# Substitutions in a minibinder against Corynebacterium DIP1513

The target was DIP1513, a Corynebacterium protein of the UPF0102 family.

Target sequence: MTATHNHYLAVLGEDFVAQQYANEGYDITARNVSFSVGEIDIIATSPQGEVVFIEVKTRSSSLMDAAEAVTPTKMRKIHRAASKWLQGKPFADIRFDVVAVHVDEYGELDMTRYQGVEHGAC

Starting binder sequence: HKYNFRIFKQKGGLLLVITKHIFAELAFKEDGSIKAYIYYQHSESDKYSEEDATEEVYDFKSLEEALDFAESLL

In silico complex, binder last:
Amino acid sequence: MTATHNHYLAVLGEDFVAQQYANEGYDITARNVSFSVGEIDIIATSPQGEVVFIEVKTRSSSLMDAAEAVTPTKMRKIHRAASKWLQGKPFADIRFDVVAVHVDEYGELDMTRYQGVEHGAC
Amino acid sequence: HKYNFRIFKQKGGLLLVITKHIFAELAFKEDGSIKAYIYYQHSESDKYSEEDATEEVYDFKSLEEALDFAESLL
Repeated sequence: MTATHNHYLAVLGEDFVAQQYANEGYDITARNVSFSVGEIDIIATSPQGEVVFIEVKTRSSSLMDAAEAVTPTKMRKIHRAASKWLQGKPFADIRFDVVAVHVDEYGELDMTRYQGVEHGAC
Repeated sequence: HKYNFRIFKQKGGLLLVITKHIFAELAFKEDGSIKAYIYYQHSESDKYSEEDATEEVYDFKSLEEALDFAESLL
């Protein structure tokens, strides 16, 4: 796969996840937020006002990519980026979600959502 | 209790925004103790590499002790 193809897959997966959250009533507050300390793929606000920081992992292969956990180091990067984003924002309860997107051989997408990932989750 | 920094509640812990350059994640343990990850960013630019920052890890016996420590960093 070329770098352009991998970028297309990442965009496709992020768009799919954003649409699924929007369909559930979330407001898609921001996307592709990047800081030196880390980055966040999607920031969404629930109907109840909870701010959700979403990491999207998109795979086209089912064998070696299954259940790849977000490492503690990666979670800390996501938490750092969230901290930067939250500067100057109203107080809110927060949540961190990890979403695995699988693109099958026919181009169809599905996702597995891990809501409320705690620090050090494997 | 009132602290002079911002606290965000999450499952199993808190995220602290202490200053523009100091952040913390507090993880609640079942025994009531707190594992704290204090992140210090050494530059004001949002474009830094991670090498421009340090992380310190602390264990506190209570949430109050962790929050008091965080306030001492202001």

The site comprised a target helix spanning Arg76 to Leu86, the following loop, and a strand bearing Ile94 and Phe96. Target loops around Ser36 and His119 also contributed. The 74-residue binder met this surface with its β-strands and their connecting loops.

All structures and effects on binding described here were computed, and none was measured experimentally. Each trial altered the running best and was compared with it, and substitutions were carried forward only where stated.

## The first strand and the contacts along the target helix

Trial 1 combined K11Y/Y39E. Binder Lys11, in a loop, had rested against target Glu118, and binder Tyr39, on the fourth strand, against target Val37 and Arg80. The pair gave a predicted loss. No reliable binding arrangement emerged, so neither the new contacts nor the share of each substitution could be established.

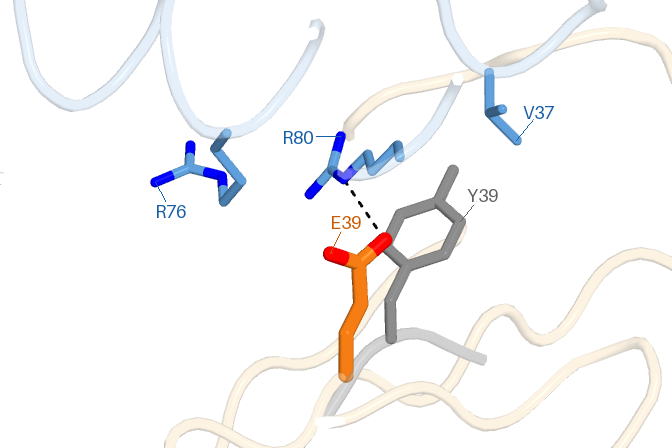
The Y39E substitution is shown near target Val37, Arg76 and Arg80, with the old side chain gray, the new one orange and target residues blue. Each close-up shows one of several predicted models, with close polar atoms joined by dashes; a bond that most other predictions lack is treated as absent in the text.

Trial 2 introduced Q10F on the binder's first strand, where glutamine had hydrogen-bonded to target His79 and touched Ile94 and Phe96. The modelled interface improved greatly, and the variant became the running best. Phe10 lay against the same target residues without the hydrogen bond, suggesting that this largely nonpolar patch suited an aromatic ring better than a polar amide. The gain came despite lost contacts elsewhere, including a hydrogen bond from binder Tyr37 to target His119.

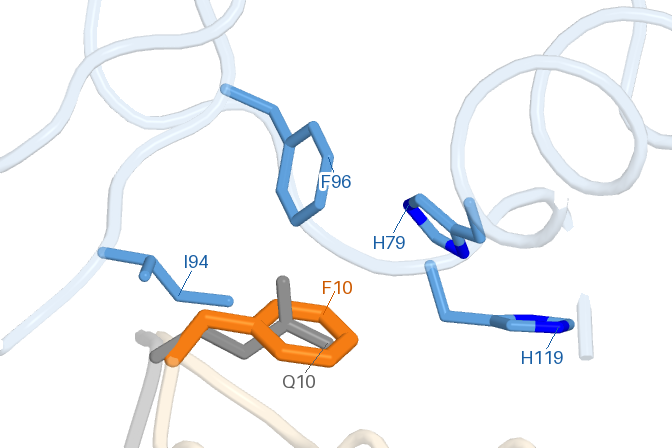
Q10F is shown with target His79, Ile94, Phe96 and His119.

Trial 3 paired K20Y/E55W. Binder Lys20, in a loop, had made a backbone hydrogen bond to target Lys84, and binder Glu55, on the fifth strand, a salt bridge with target Arg76. The combination was predicted to be deleterious. Tyr20 leaned on target Gln87 and made a backbone hydrogen bond to it, whereas Trp55 found no lasting partner. Losing the salt bridge may have outweighed new contacts from binder Phe10 and Lys11 to target His119, although neither substitution was tested alone.

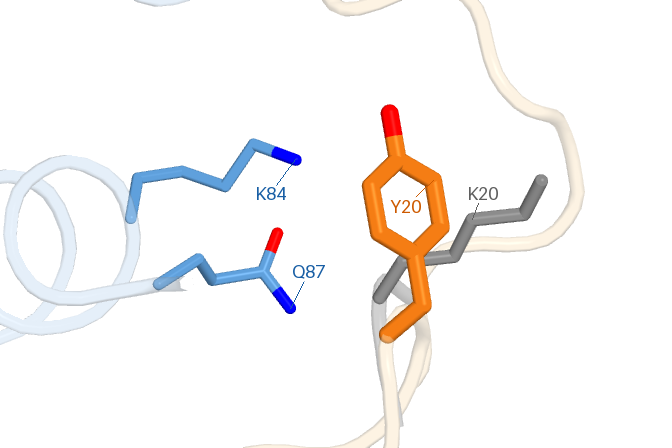
K20Y is shown beside target Lys84 and Gln87.

Trial 4 made L15R on the second strand, replacing a leucine that sat against target His79, Ala82 and Ile94. A large predicted loss followed. The binder could not be placed with confidence, plausibly because a long, charged side chain was costly to bury between the target's helix and strand.

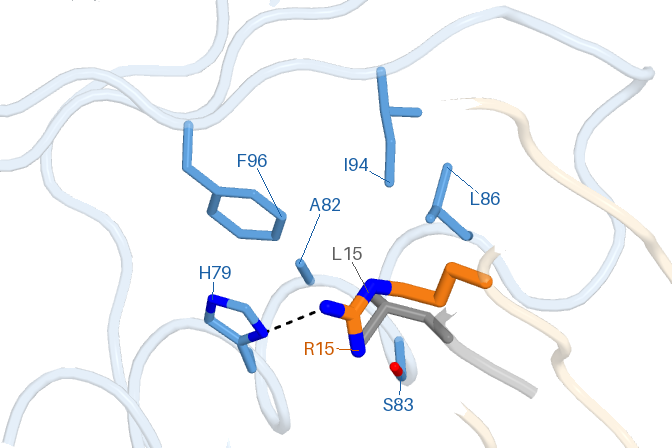
L15R is shown among target His79, Ala82, Ser83, Leu86, Ile94 and Phe96.

In trial 5, K11G/Q41K replaced the binder lysine lying against target Glu118 and a fourth-strand glutamine hydrogen-bonded to target Ser36. The modelled interface deteriorated. Both new residues only grazed those partners, although binder Gly12 gained a backbone hydrogen bond to target His119. Either weakened contact, or added loop flexibility from glycine, could have been responsible.

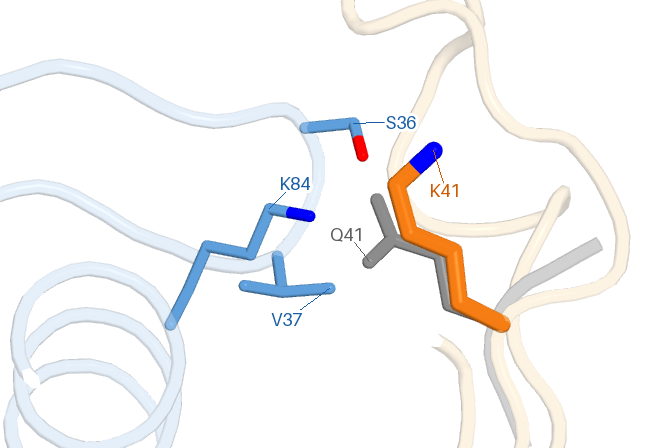
Q41K is shown with target Ser36, Val37 and Lys84.

Trial 6 tested R6W/L15V. Binder Arg6, on the first strand, had hydrogen-bonded to the backbone of target Lys89, while binder Leu15 had touched target His79, Ala82 and Ile94. The pair was predicted to be strongly deleterious and yielded no dependable complex. Valine may have been too short to fill the space left by leucine, but its effect could not be separated from that of the tryptophan.

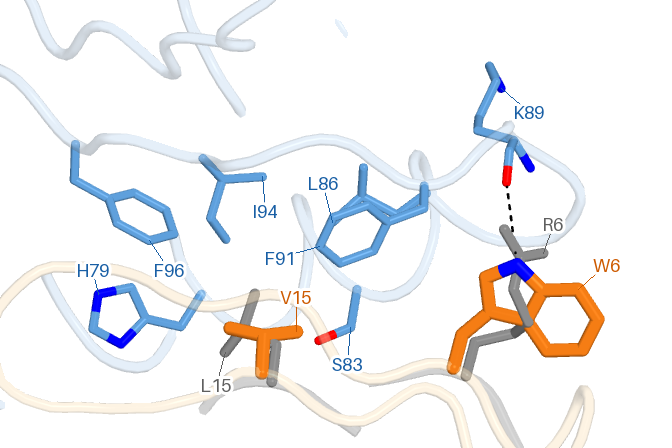
R6W/L15V is shown with target His79, Ser83, Leu86, Lys89, Phe91, Ile94 and Phe96.

Trial 7 applied L15H to the same leucine, next to target His79, Ala82 and Ile94. The predicted loss was large, and the binder's placement was uncertain. Histidine is close to leucine in size but polar and flat. Together with the arginine and valine variants, this suggested that the position needed both hydrophobicity and sufficient reach.

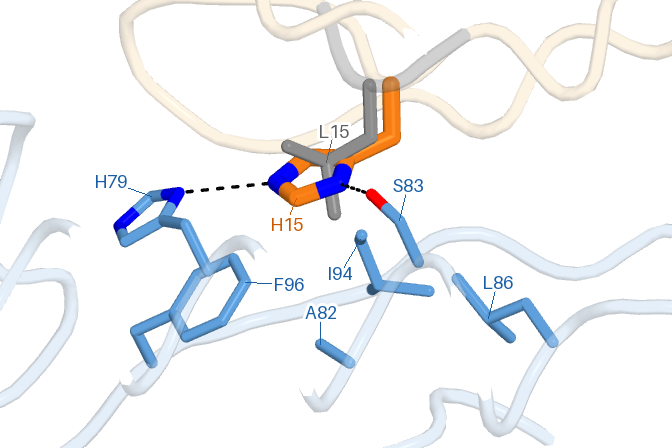
L15H is shown among target His79, Ala82, Ser83, Leu86, Ile94 and Phe96.

## The fourth strand and its adjoining loop

Trial 8 placed K35I on the binder's fourth strand, where lysine had no persistent contact with the target. The substitution was predicted to be neutral and was not retained. Isoleucine also stayed unengaged, which probably explained why the change of charge mattered so little.

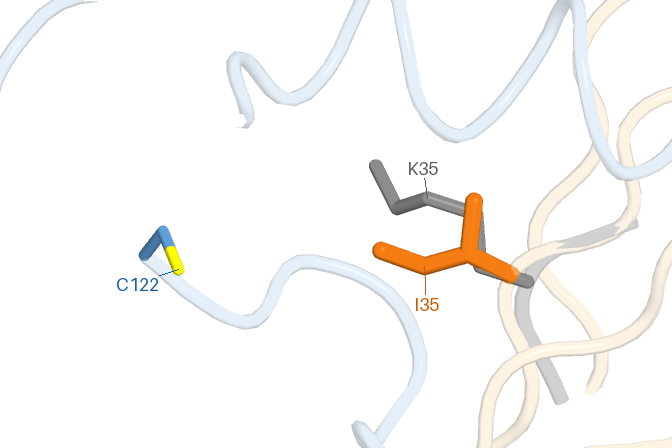
K35I is shown with target Cys122.

In trial 9, Y39F removed the hydroxyl from a binder tyrosine resting on target Arg80. The modelled interface fared about as well as before, and tyrosine was kept. Phe39 still met target Arg80 and also touched Val37, suggesting that the ring supplied the useful contact.

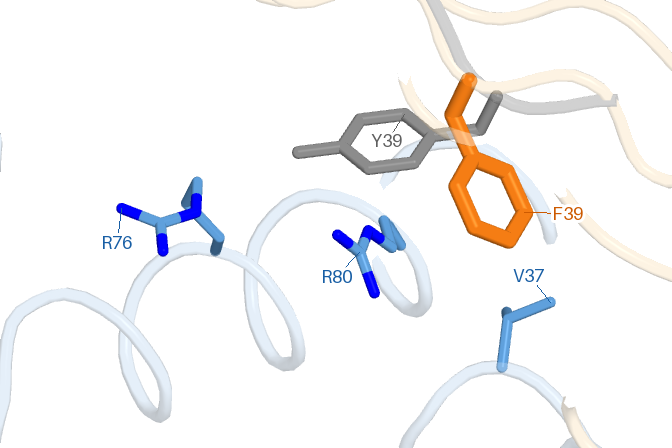
Y39F is shown near target Val37, Arg76 and Arg80.

Trial 10 introduced Y37T, where the binder's tyrosine had lain against target Arg76 and His119. The result was a predicted loss. Threonine held no stable contact with the target, presumably because it was too short to reach either partner.

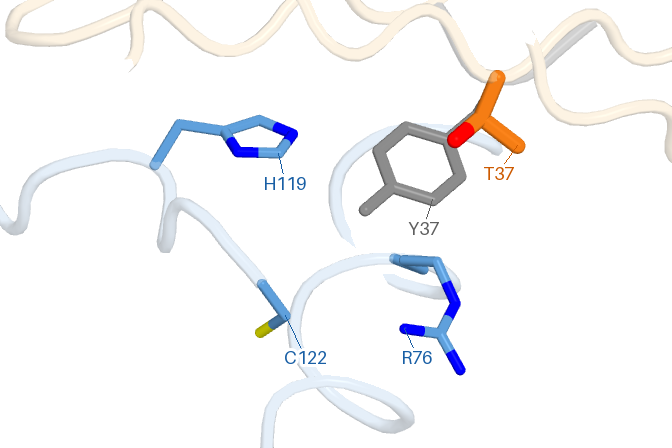
Y37T is shown with target Arg76, His119 and Cys122.

Trial 11 made Y37W at that same contact with target Arg76 and His119. Predicted binding was essentially unchanged, and the running best stood. Trp37 preserved both contacts, while binder Phe10 and Lys11 engaged target His119 and binder Phe23 reached target Val37, without net benefit. Read alongside the threonine variant, this implied that either large aromatic ring could span the gap.

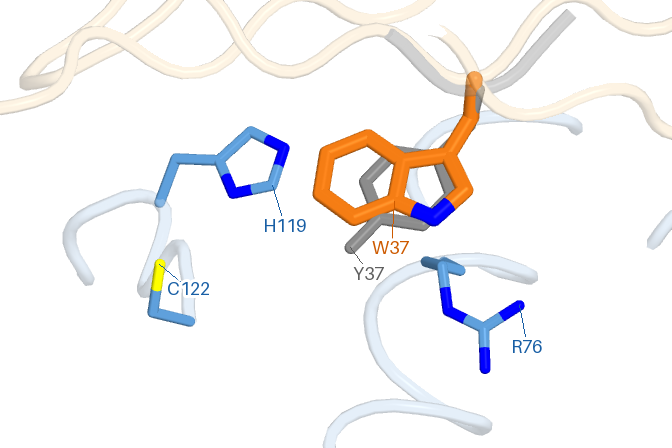
Y37W is shown with target Arg76, His119 and Cys122.

Trial 12 tested E50L in a binder loop, where glutamate had only brushed target Ser36. The substitution was predicted to be deleterious. Leu50 settled against target Ser36 and Val37, so the contacts did not explain the result. Charge may have mattered, since Glu50 had formed a salt bridge with target Lys77 in the starting design.

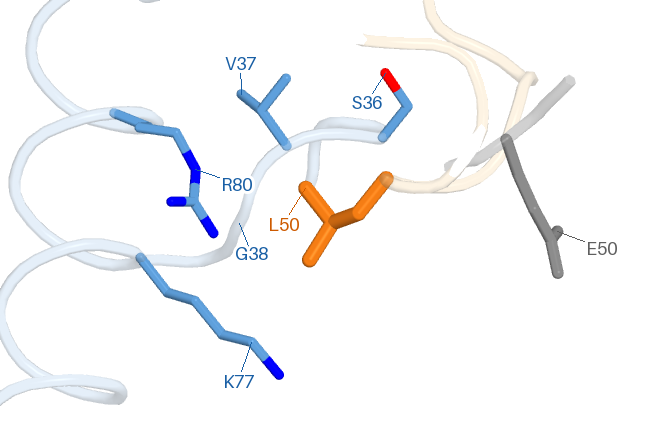
E50L is shown with target Ser36, Val37, Gly38, Lys77 and Arg80, with the old binder superimposed on the new pose.

In trial 13, Q41Y replaced the binder glutamine that hydrogen-bonded to target Ser36. The modelled interface deteriorated. Tyr41 rested on target Val37 but lacked the hydrogen bond, as had Lys41 in trial 5. Both results were consistent with a preference for the glutamine amide here.

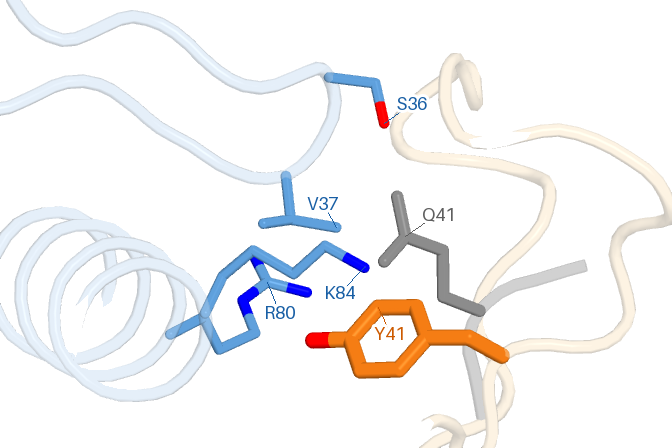
Q41Y is shown near target Ser36, Val37, Arg80 and Lys84.

## The central strand and the rim of the site

Trial 14 introduced E25S on the binder's third strand, where glutamate had touched and hydrogen-bonded to target His79 and His119. This produced a large predicted gain and was carried forward with Q10F. Ser25 kept the hydrogen bonds and still lay against target His79, while binder Phe10 now met target His119. A small, neutral side chain probably satisfied the histidines with less crowding and without the cost of burying a charge.

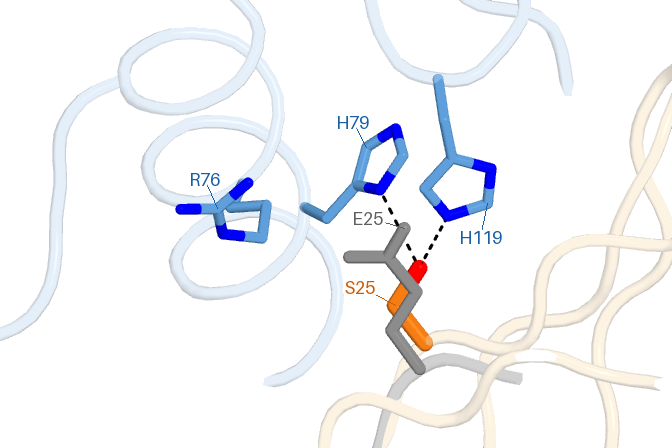
E25S is shown with target Arg76, His79 and His119.

Trial 15 made F8L on the first strand, where phenylalanine had covered target Leu86 and Ile94. A predicted loss resulted. Leucine retained those partners, but binder Leu15 lost contact with target Ala82, and binder Phe23 with target Arg80. The smaller side chain may have altered how the sheet sat on the helix.

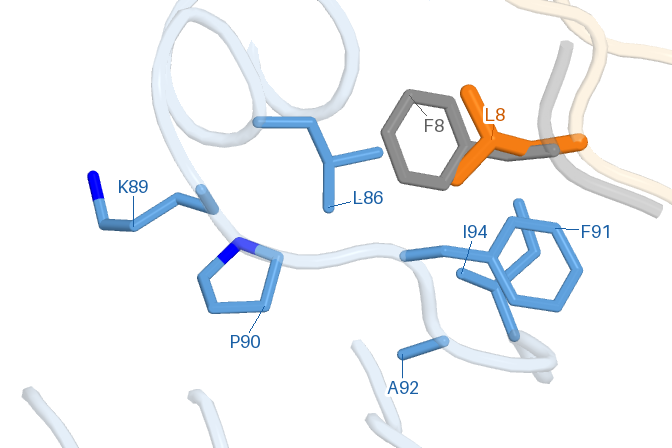
F8L is shown among target Leu86, Lys89, Pro90, Phe91, Ala92 and Ile94.

Trial 16 combined R6Q/D52N. Binder Arg6 had hydrogen-bonded to the backbone of target Lys89, whereas binder Asp52, in a loop, had no consistent target partner. The pair was predicted to be beneficial, and both substitutions entered the running best. Gln6 bonded to the backbone of target Gly88 and Lys89, and Asn52 touched target Ser36 and bonded to its backbone. Binder Ser43 also gained a backbone hydrogen bond to target Ser36, and binder Gln41 and Tyr48 reached target Val37. Neutral amides may have suited these exposed backbone groups, but neither substitution could be credited alone.

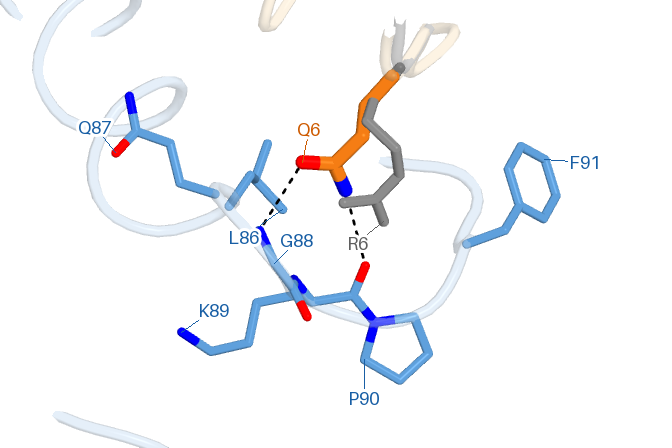
R6Q is shown beside target residues Leu86 through Phe91.

Trial 17 tested K20T, at the binder loop residue that made backbone hydrogen bonds to target Lys84 and Gln87. The predicted effect was negligible, and lysine was retained. Thr20 kept the bond to target Lys84 and rested against Gln87. A contact made through the backbone probably depended little on the side chain.

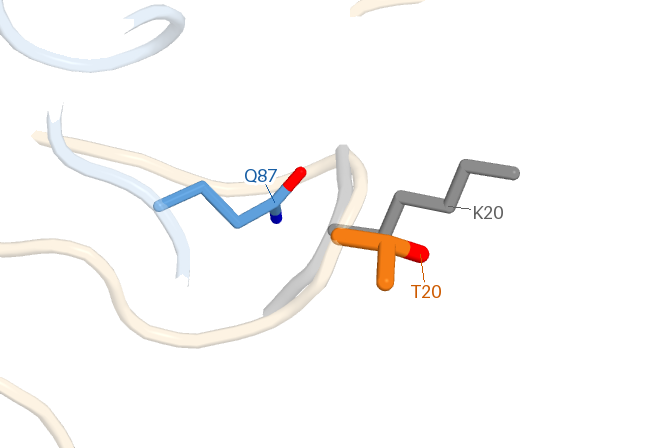
K20T is shown with target Gln87.

## The interface as a whole

The best design in the series carried R6Q/Q10F/E25S/D52N. It showed a large predicted gain over the starting binder, and its interface was modelled with confidence.

Final binder sequence: HKYNFQIFKFKGGLLLVITKHIFASLAFKEDGSIKAYIYYQHSESDKYSEENATEEVYDFKSLEEALDFAESLL

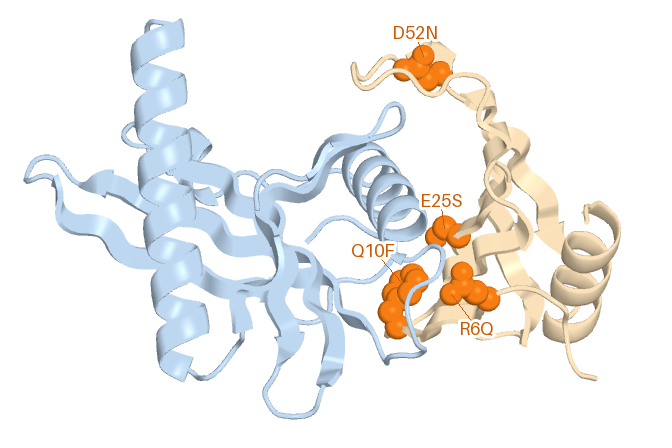
The whole final complex is shown with the target pale blue, the binder pale orange and the side chains that differ from the start as orange spheres.

The predictions favored a hydrophobic center of binder Phe8, Phe10 and Leu15 against target His79, Ala82, Leu86, Ile94 and Phe96, beside a backbone pairing of binder Lys9 with target Ile94. Next to this center, they preferred a small, neutral hydrogen-bonding residue at binder position 25, facing target His79 and His119. Aromatic rings suited binder positions 37 and 39, against target Arg76 and Arg80 respectively. At the rim, the models favored glutamine at binder position 41 and amides at positions 6 and 52, the latter tested only together.

The predictions argued against charged or polar residues at binder position 15, smaller side chains at 8 and 37, and replacing polar rim residues with leucine at 50 or tyrosine at 41. On weaker evidence from paired substitutions, they also supported keeping binder Lys11 and Glu55. Added contacts alone did not ensure a predicted gain, and the largest gains came where the size and polarity of a side chain appeared to match the target surface around His79.